Researcher: The target is a putative endonuclease from Fibrobacteraceae. Its site combines a helical face, where hydrophobic side chains lie among charged ones, with a loop at the end of the chain.

The target sequence: MNFYRMHYVYMLLCQGGRIYTGYATDVQKRFEAHCAGKGAKFTRAFPPQKILKIFELESKHDALRLEAFIKKCAPEAKRSFIALPNGKLPDF

The starting minibinder, 89 residues long: EEELEEELEKKGFSKEQIKQVKEGKKLIKEAMKSGNFEPFKNFVKKHLGSGNSALAKLVDSAISFYDEDPELVGKVLLAIVIALAEPNQ

This is the structural model for those sequences.
């Protein structure tokens, strides 16, 4: 299992307390792109301040499903994801 | 199941905290079989210890997503249960 790519869902604190959720295989590189204004329309309008949360998923499919779920959450629920630990979601 | 217990011990969870996590996991499984999440919601409220509804709202959002992705919901709810048991959250 040493050669498959890891998949991440990350959450950024942006200007005005706004939260951006994204998918990446390299979160630090993607964050740098956001900071350089090369990321997304949202993060160009509301510049990123820091990475708040990184979740690790074993497949792109799982990561995209988590990203979609977080994006559908109301702001209060979305912020509650920050209280969860970084890293892998537990198996269920 | 034993893998979860080992991971929690490694992270420094006490026997009582692990027991709490296992109770929460059992309630999630029962809710998924029955379709009734009220016992699980009550468990979460009990262990929050306050009227703060932030994690309770995350539980509600996850449950509302259940039909779309039950596996993901199970993982998210268990992550909440683990966070509730951790002493410095």
């Amino acid at each position: 299992m040493n050669f498959y790519r890891m998949h991440y869902v990350y959450m950024l604190l942006c200007q005005g307390g706004r939260i951006y959720t994204g998918y990446a295989t390299d979160v630090q590189k993607r964050f740098e792109a956001h900071c350089a204004g090369k990321g997304a329309k949202f993060t160009r309008a509301f510049p990123p301040q820091k990475i708040l949360k990184i979740f690790e998923l074993e497949s792109k499919h799982d990561a995209l499903r988590l990203e979609a779920f977080i994006k559908k959450c109301a702001p209060e629920a979305k912020r509650s994801f920050i209280a969860l630990p970084n890293g892998k979601l537990p198996d269920f | 199941e034993e893998e979860l217990e080992e991971e929690l011990e490694k992270k420094g969870f006490s026997k009582e905290q692990i027991k709490q996590v296992k109770e929460g996991k059992k309630l999630i499984k029962e809710a998924m079989k029955s379709g009734n999440f009220e016992p699980f919601k009550n468990f979460v409220k009990k262990h929050l210890g306050s009227g703060n509804s932030a994690l309770a709202k995350l539980v509600d959002s996850a449950i509302s997503f259940y039909d779309e992705d039950p596996e993901l919901v199970g993982k998210v709810l268990l992550a909440i249960v683990i966070a509730l048991a951790e002493p410095n959250q």

How do they meet?

Modeller: All structures and outcomes here are computed predictions, with no experimental check. Binder helices 4 and 5 cover target Phe69 and Leu84, flanked by salt bridges, while helices 2 and 5 hold target Phe92 in the terminal loop. Mutations are always in the binder, and each candidate is compared with the working design, the best so far.

Researcher: Take phenylalanine in place of Ala62, glutamine in place of Asp69, glycine in place of Leu72 and valine in place of Gly74. On helix 5, Leu72 rests against target Arg65, Leu66 and Phe69, and loop residue Asp69 pairs with that arginine. The other two make little contact.

Modeller: This candidate is predicted to bind much more weakly, and it cannot be placed reliably. Glycine removes a hydrophobic side chain and glutamine a charge, either of which could matter.

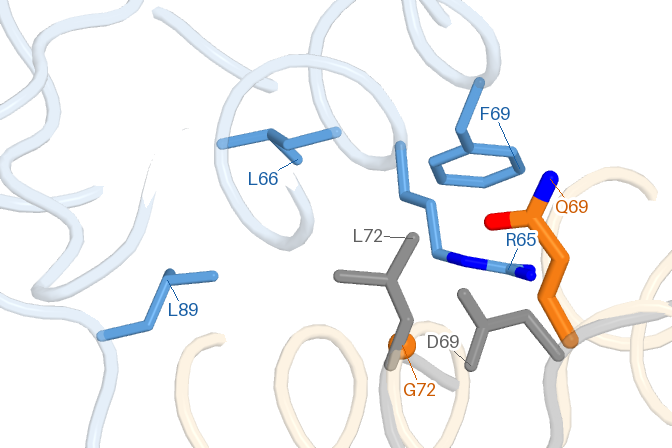
Glycine in place of Leu72 and glutamine in place of Asp69, overlaid on the earlier pose, with old side chains gray, new ones orange and target Arg65, Leu66 and Phe69 blue. The close-ups each come from a single predicted structure, whose polar contacts are dashed; the text follows the consensus of the predictions, so the two can differ.

Researcher: What about valine in place of Ala62, which grazes target Phe69 from helix 4, and phenylalanine in place of Leu78, which meets target Pro90 and Phe92 from helix 5?

Modeller: Predicted binding is about the same, so neither is kept. Val62 packs against target Phe69 and Phe78 retains the leucine's partners, so both spots seem to tolerate some extra bulk.

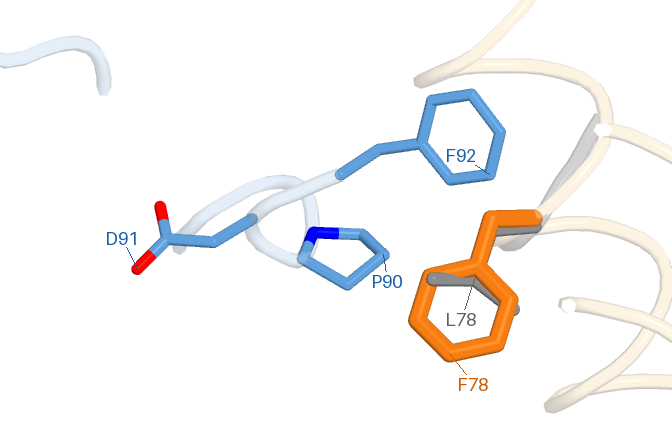
Phenylalanine in place of Leu78, beside target Pro90, Asp91 and Phe92.

Researcher: Consider valine in place of Ile28, phenylalanine in place of Ser61, glutamate in place of Phe65 and phenylalanine in place of Leu72. Ile28 touches target Phe92. On helix 4, Ser61 skims target Phe69, while Phe65 lies against target Phe69 and Lys72.

Modeller: They are predicted to weaken binding. Both new rings add contacts, and Glu65 forms a salt bridge with target Lys72, so the contacts alone don't explain the loss.

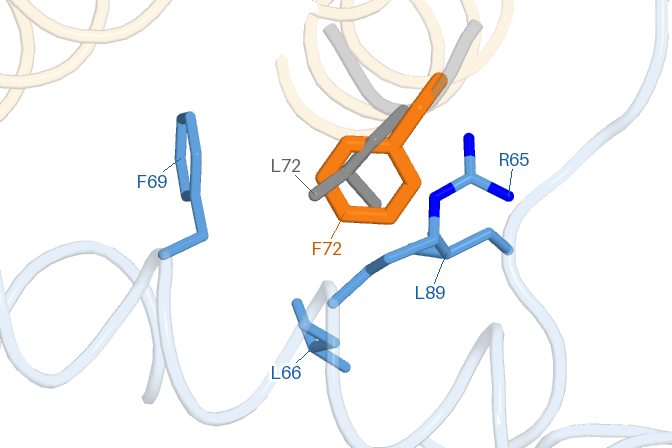
Phenylalanine in place of Leu72, among target Arg65, Leu66, Phe69 and Leu89.

Researcher: And tyrosine in place of Leu72, over target Leu66 and Phe69, with phenylalanine in place of Leu78, by target Pro90?

Modeller: That pair is predicted to weaken binding greatly, leaving no dependable pose. Phe78 is tolerated in another candidate, so suspicion falls on Tyr72, perhaps too large for the leucine's space.

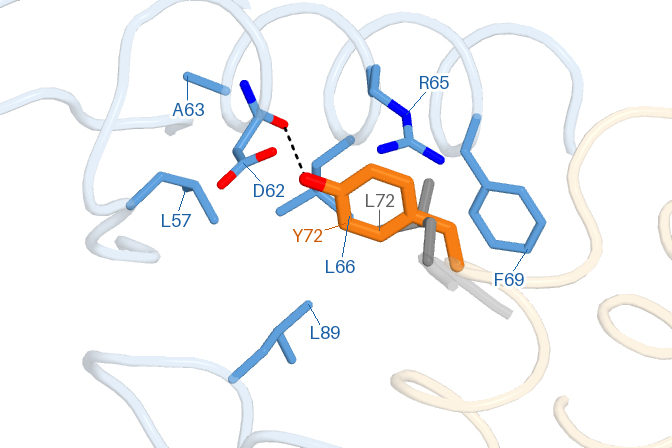
Tyrosine in place of Leu72, with target Asp62, Arg65, Leu66 and Phe69.

Researcher: Suppose we have leucine in place of Lys57 and glutamate in place of Asp69. The originals form salt bridges with target Glu76 and Arg65, respectively.

Modeller: Binding is predicted to stay much as it is, and the working design stands. Glu69 preserves its bridge, while Leu57 hardly reaches target Glu76, suggesting that this charge pair is dispensable.

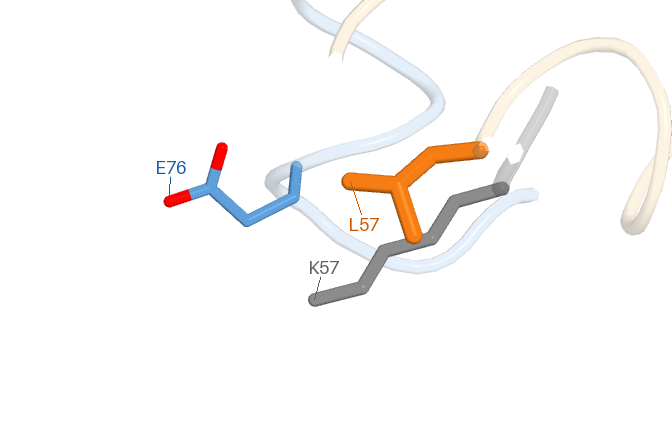
Leucine in place of Lys57, near target Glu76.

Researcher: How about methionine in place of Ile28, phenylalanine in place of Ser61, tryptophan in place of Asp69 and methionine in place of Leu72? These positions face target Phe92, Phe69, Arg65 and Leu66, in that order.

Modeller: The candidate is predicted to bind more weakly. Met72 retains only target Leu66, Trp69 touches target Arg65 without balancing its charge, and binder Glu68 loses its bridge to target Lys72. Those losses may outweigh the new packing by Phe61.

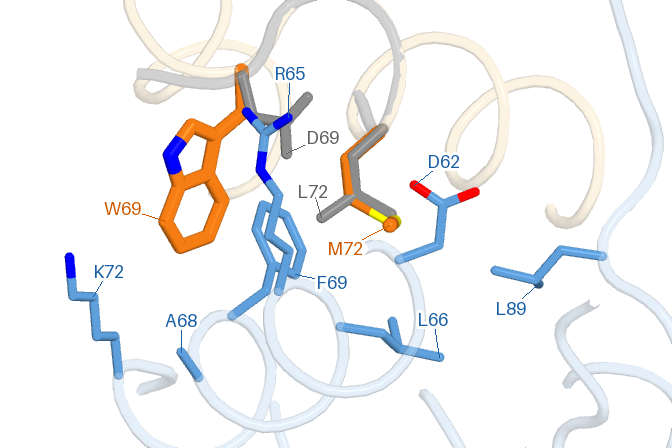
Methionine in place of Leu72 and tryptophan in place of Asp69, with target Arg65, Leu66 and Phe69.

Researcher: Next is glutamate in place of Leu58, which sits on target Ser80, Phe81 and Leu84, and leucine in place of Ala79, which meets target Leu84 and Pro90 from helix 5.

Modeller: Together they are predicted to weaken binding. Leu79 reaches additional hydrophobic residues, including target Phe55, but the binder shifts and Glu58 ends up by target Phe69 and Cys73. A charge on a greasy patch is a plausible cause.

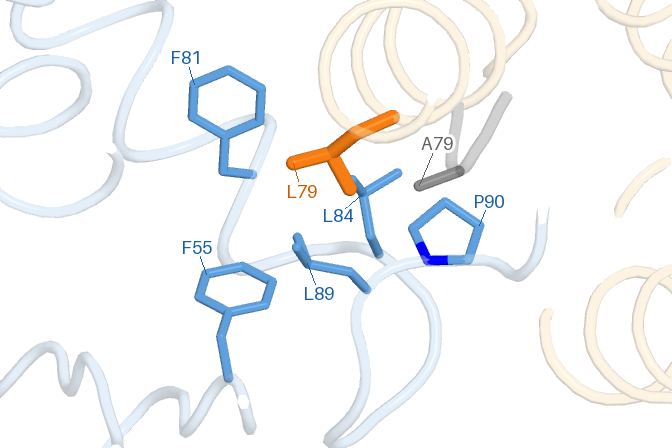
Leucine in place of Ala79, among target Phe55, Phe81, Leu84, Leu89 and Pro90.

Researcher: What of glutamate in place of Lys25, tryptophan in place of Lys57, methionine in place of Lys75 and tyrosine in place of Leu78? The lysines touch target Phe92, Glu76 and Leu89, respectively, and the leucine target Pro90 and Phe92.

Modeller: This one is predicted to bind more weakly. Glu25 barely reaches target Phe92, binder Met32 loses it, and binder Ile82 leaves target Pro90, which suggests a looser hold on the terminal loop.

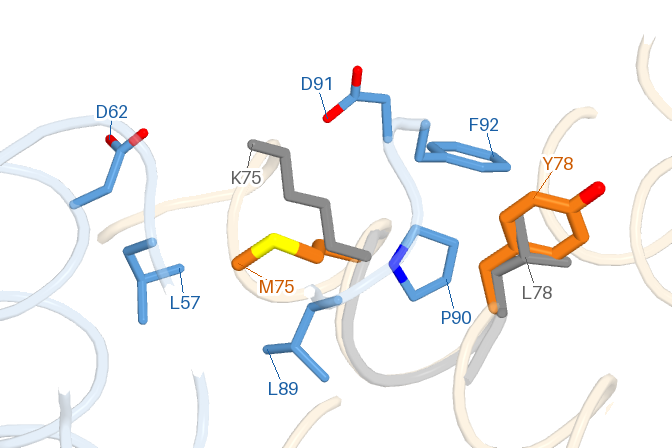
Methionine in place of Lys75 and tyrosine in place of Leu78, with target Leu89, Pro90 and Phe92.

Researcher: Then tyrosine in place of Phe65, against target Phe69 and Lys72, and histidine in place of Ala79, against target Leu84 and Pro90?

Modeller: These are predicted to strengthen binding, and both enter the working design. His79 adds packing with target Pro85 and Leu89 and a hydrogen bond to that proline's backbone. Tyr65 stays on target Phe69, and binder Lys75 now pairs with target Asp91. A polar ring may suit a loop with exposed backbone, though either mutation could contribute.

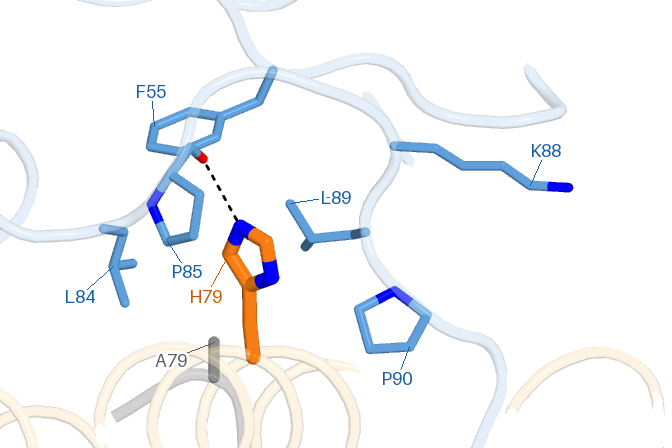
Histidine in place of Ala79, with target Leu84, Pro85, Leu89 and Pro90.

Researcher: From there, take tryptophan in place of Ser61, which brushes target Phe69 and Ala77, and isoleucine in place of Tyr65, on target Phe69.

Modeller: The result is predicted to bind much more weakly. Trp61 meets target Ala74 and Ala77. Ile65 still touches target Phe69, but binder Ala62 and Val76 lose it, perhaps because the tryptophan props the helices apart.

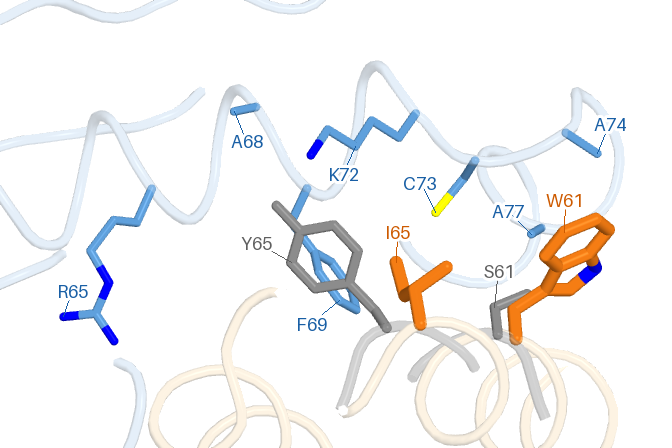
Tryptophan in place of Ser61 and isoleucine in place of Tyr65, near target Phe69, Ala74 and Ala77.

Researcher: What about valine in place of Lys57, the partner of target Glu76, and alanine in place of Ser61, close to target Phe69 and Ala77?

Modeller: This candidate is predicted to bind more tightly and becomes the working design. Val57 trades the salt bridge for packing against target Glu76, Ala77 and Ser80. Ala61 makes little contact but may steady helix 4, since alanine favors helices. Their effects can't be separated.

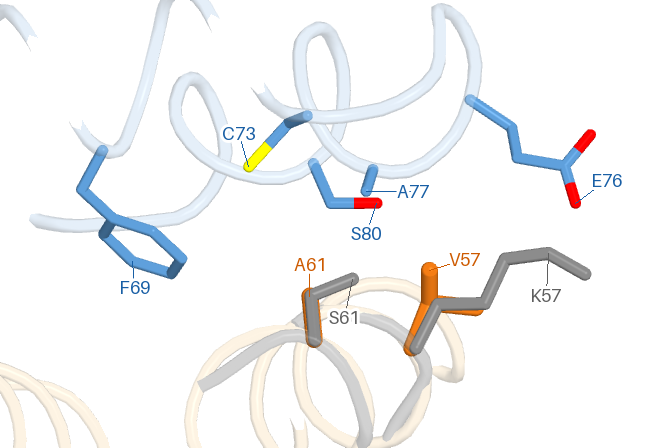
Valine in place of Lys57 and alanine in place of Ser61, facing target Phe69, Glu76, Ala77 and Ser80.

Researcher: Also on helix 4, consider lysine in place of Leu55, now touching target Ala83, and tryptophan in place of Tyr65, on target Phe69 and Lys72.

Modeller: They are predicted to weaken binding sharply. Trp65 keeps both partners, but Lys55 finds no lasting contact, and binder His79 slips off target Phe55 and Pro85. Lost hydrophobic packing may be responsible.

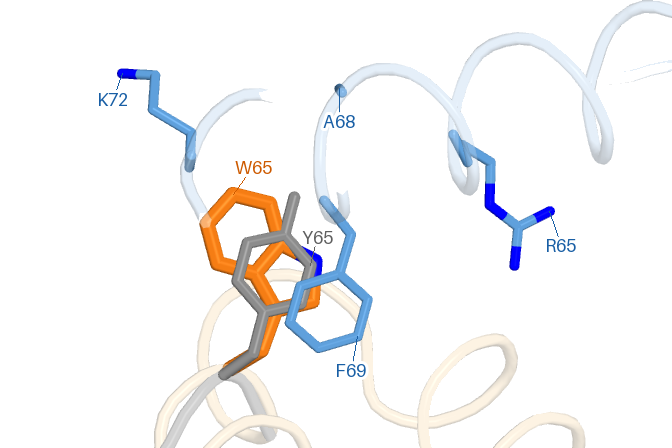
Tryptophan in place of Tyr65, beside target Phe69 and Lys72.

Researcher: And phenylalanine in place of Ala61, isoleucine in place of Leu72, aspartate in place of Lys75 and arginine in place of Gln89? Ala61 skims target Phe69, Leu72 presses on it, Lys75 pairs with target Asp91, and Gln89 has no regular partner.

Modeller: The candidate is predicted to bind far more weakly. It adopts a different pose, with Phe61 on the target's terminal loop and Ile72 on target Ala83. Crowding at position 61 and charge repulsion at 75 could each disfavor the earlier arrangement.

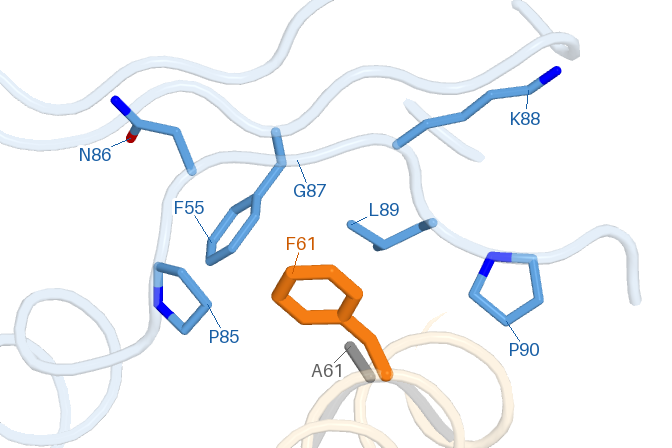
Phenylalanine in place of Ala61, with the old binder overlaid on the new pose, near target Phe55, Pro85 and Leu89.

Researcher: Take tryptophan in place of Ile28, isoleucine in place of Ala62, leucine in place of Lys75 and phenylalanine in place of Gln89. The first three contact target Phe92, Phe69 and Asp91, respectively.

Modeller: These are predicted to weaken binding greatly, and the pose is too uncertain to read. Leucine cannot keep the salt bridge, and the larger side chains may not fit.

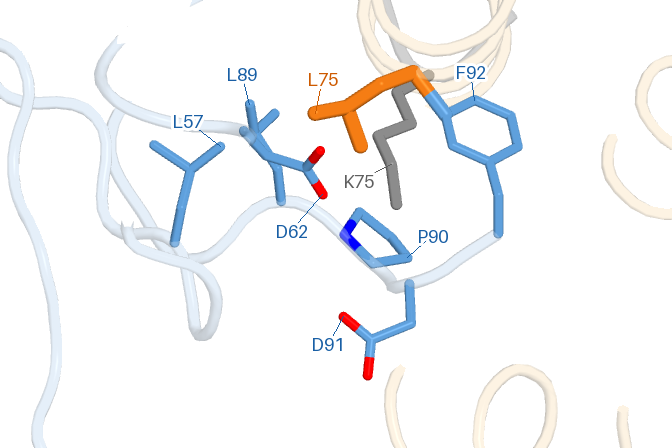
Leucine in place of Lys75, with target Asp62, Leu89 and Asp91.

Researcher: On helix 5, what about tryptophan in place of Glu71 and tryptophan in place of Lys75? The originals bridge to target Arg65 and Asp91.

Modeller: That version is predicted to bind much more weakly. Trp71 lies against target Asp62 and Arg65, and Trp75 against target Leu57 and Leu66, while binder Leu78 loses target Pro90. The added bulk apparently cannot make up for the lost charge pairs and packing.

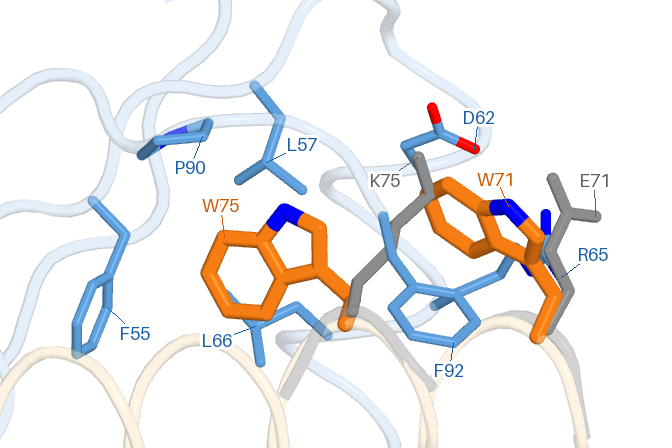
Tryptophan in place of both Glu71 and Lys75, near target Leu57, Asp62, Arg65 and Leu66.

Researcher: Consider serine in place of Leu58, glutamine in place of Glu71, methionine in place of Ile82 and aspartate in place of Glu86. Leu58 covers target Ser80, Phe81 and Leu84, and the others lie by target Arg65, Pro90 and Pro85, respectively.

Modeller: Little change in binding is predicted, so none is carried forward. Ser58 hydrogen bonds to target Ser80, possibly offsetting lost packing, and Met82 stays on target Pro90. Gln71 gives up the salt bridge, and Asp86 has no stable contact.

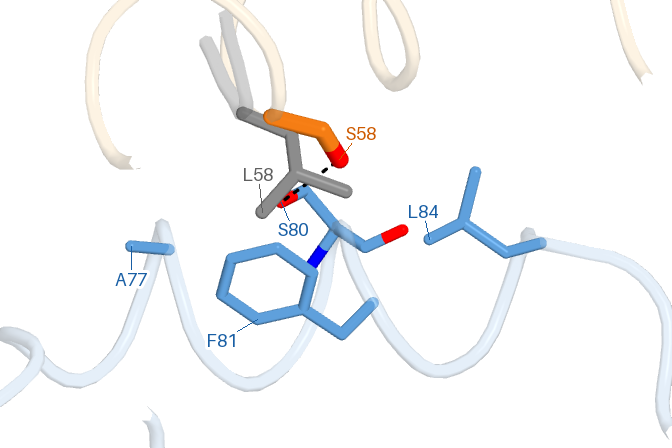
Serine in place of Leu58, beside target Ser80, Phe81 and Leu84.

Researcher: What happens with lysine in place of Val57, on target Glu76, Ala77 and Ser80, and glutamine in place of Tyr65, on target Phe69 and Lys72?

Modeller: The pair is predicted to weaken binding substantially. Lys57 regains its salt bridge but packs less widely. Gln65 hydrogen bonds to the backbone of target Phe69, while binder Val76 loses that residue. Polar bonds seem a poor exchange for packing here.

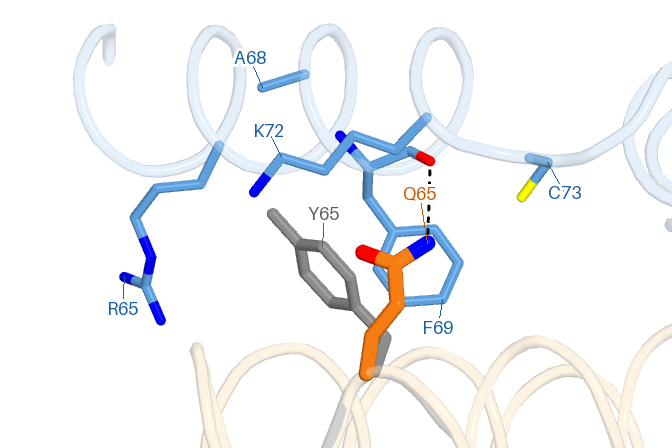
Glutamine in place of Tyr65, with target Phe69, Lys72 and Cys73.

Researcher: And phenylalanine in place of Tyr65, on that same patch, with glutamate in place of Gly74, which just reaches target Phe92?

Modeller: This candidate is predicted to bind far more weakly. Phe65 keeps only target Phe69, and Glu74 meets target Phe92 as binder Met32 loses it. The missing hydroxyl may matter, or the new charge may disturb the packing around that target ring.

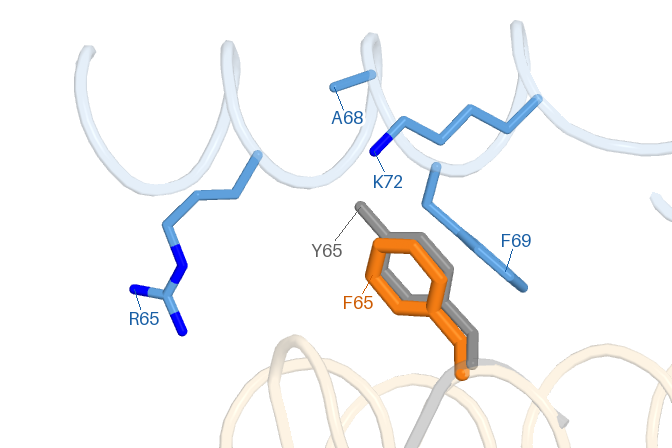
Phenylalanine in place of Tyr65, near target Phe69 and Lys72.

Researcher: Take aspartate in place of Glu1, proline in place of Ser50, tyrosine in place of His79 and methionine in place of Glu86. The first two are loop residues without steady contacts. His79 sits against target Phe55 and the terminal loop, and Glu86 grazes target Pro85.

Modeller: They are predicted to strengthen binding, and all four are kept. Tyr79 preserves the histidine's packing and hydrogen bonds to the backbone of target Pro85, Asn86 and Gly87, while Met86 settles on that proline. These two are the likeliest contributors, though neither is isolated.

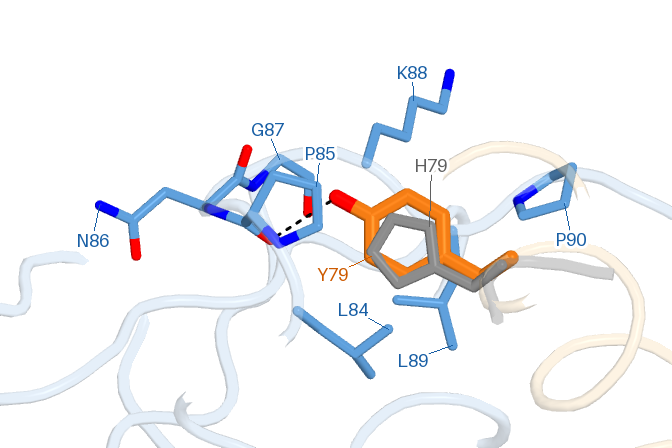
Tyrosine in place of His79, along target Pro85, Asn86 and Gly87.

Researcher: Which design is best overall?

Modeller: That one, which is predicted to bind much more tightly than the start. It carries Asp1, Pro50, Val57, Ala61, Tyr65, Tyr79 and Met86.

Its sequence: DEELEEELEKKGFSKEQIKQVKEGKKLIKEAMKSGNFEPFKNFVKKHLGPGNSALAVLVDAAISYYDEDPELVGKVLLYIVIALAMPNQ

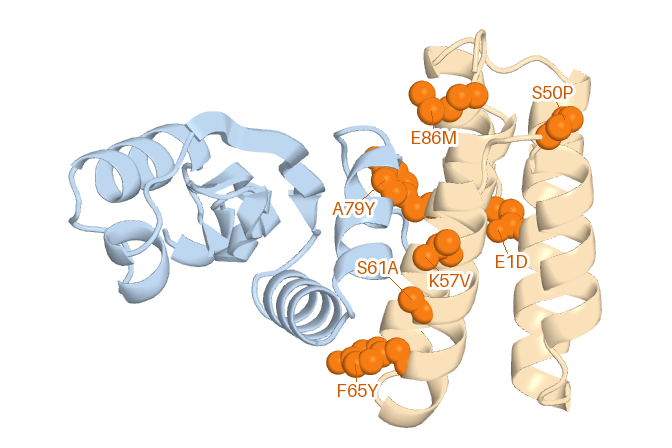
The final complex, with the target pale blue, the binder pale orange and side chains that differ from the start as orange spheres.

Researcher: What does this target want from a binder?

Modeller: Mutations come in groups, so single preferences are inferences. On the helical face, the predictions favor binder Leu72 and Tyr65 around target Phe69, small residues at binder positions 61 and 62, and compact hydrophobic side chains at 55, 57 and 58, although serine seems tolerated at 58.

At the target's terminal loop, they favor a ring at binder position 79 that both packs and hydrogen bonds to backbone, with Met86 nearby. Binder Ile28, Met32 and Leu78 provide hydrophobic cover for target Phe92. Charges should be complementary, with binder Lys75 facing target Asp62 and Asp91, and acids at binder positions 68 and 69 facing target Lys72 and Arg65.

The predictions disfavor candidates that replace binder Leu72, Tyr65 or Lys75, put a large ring at 61, or bring a charge to 55, 58 or 74.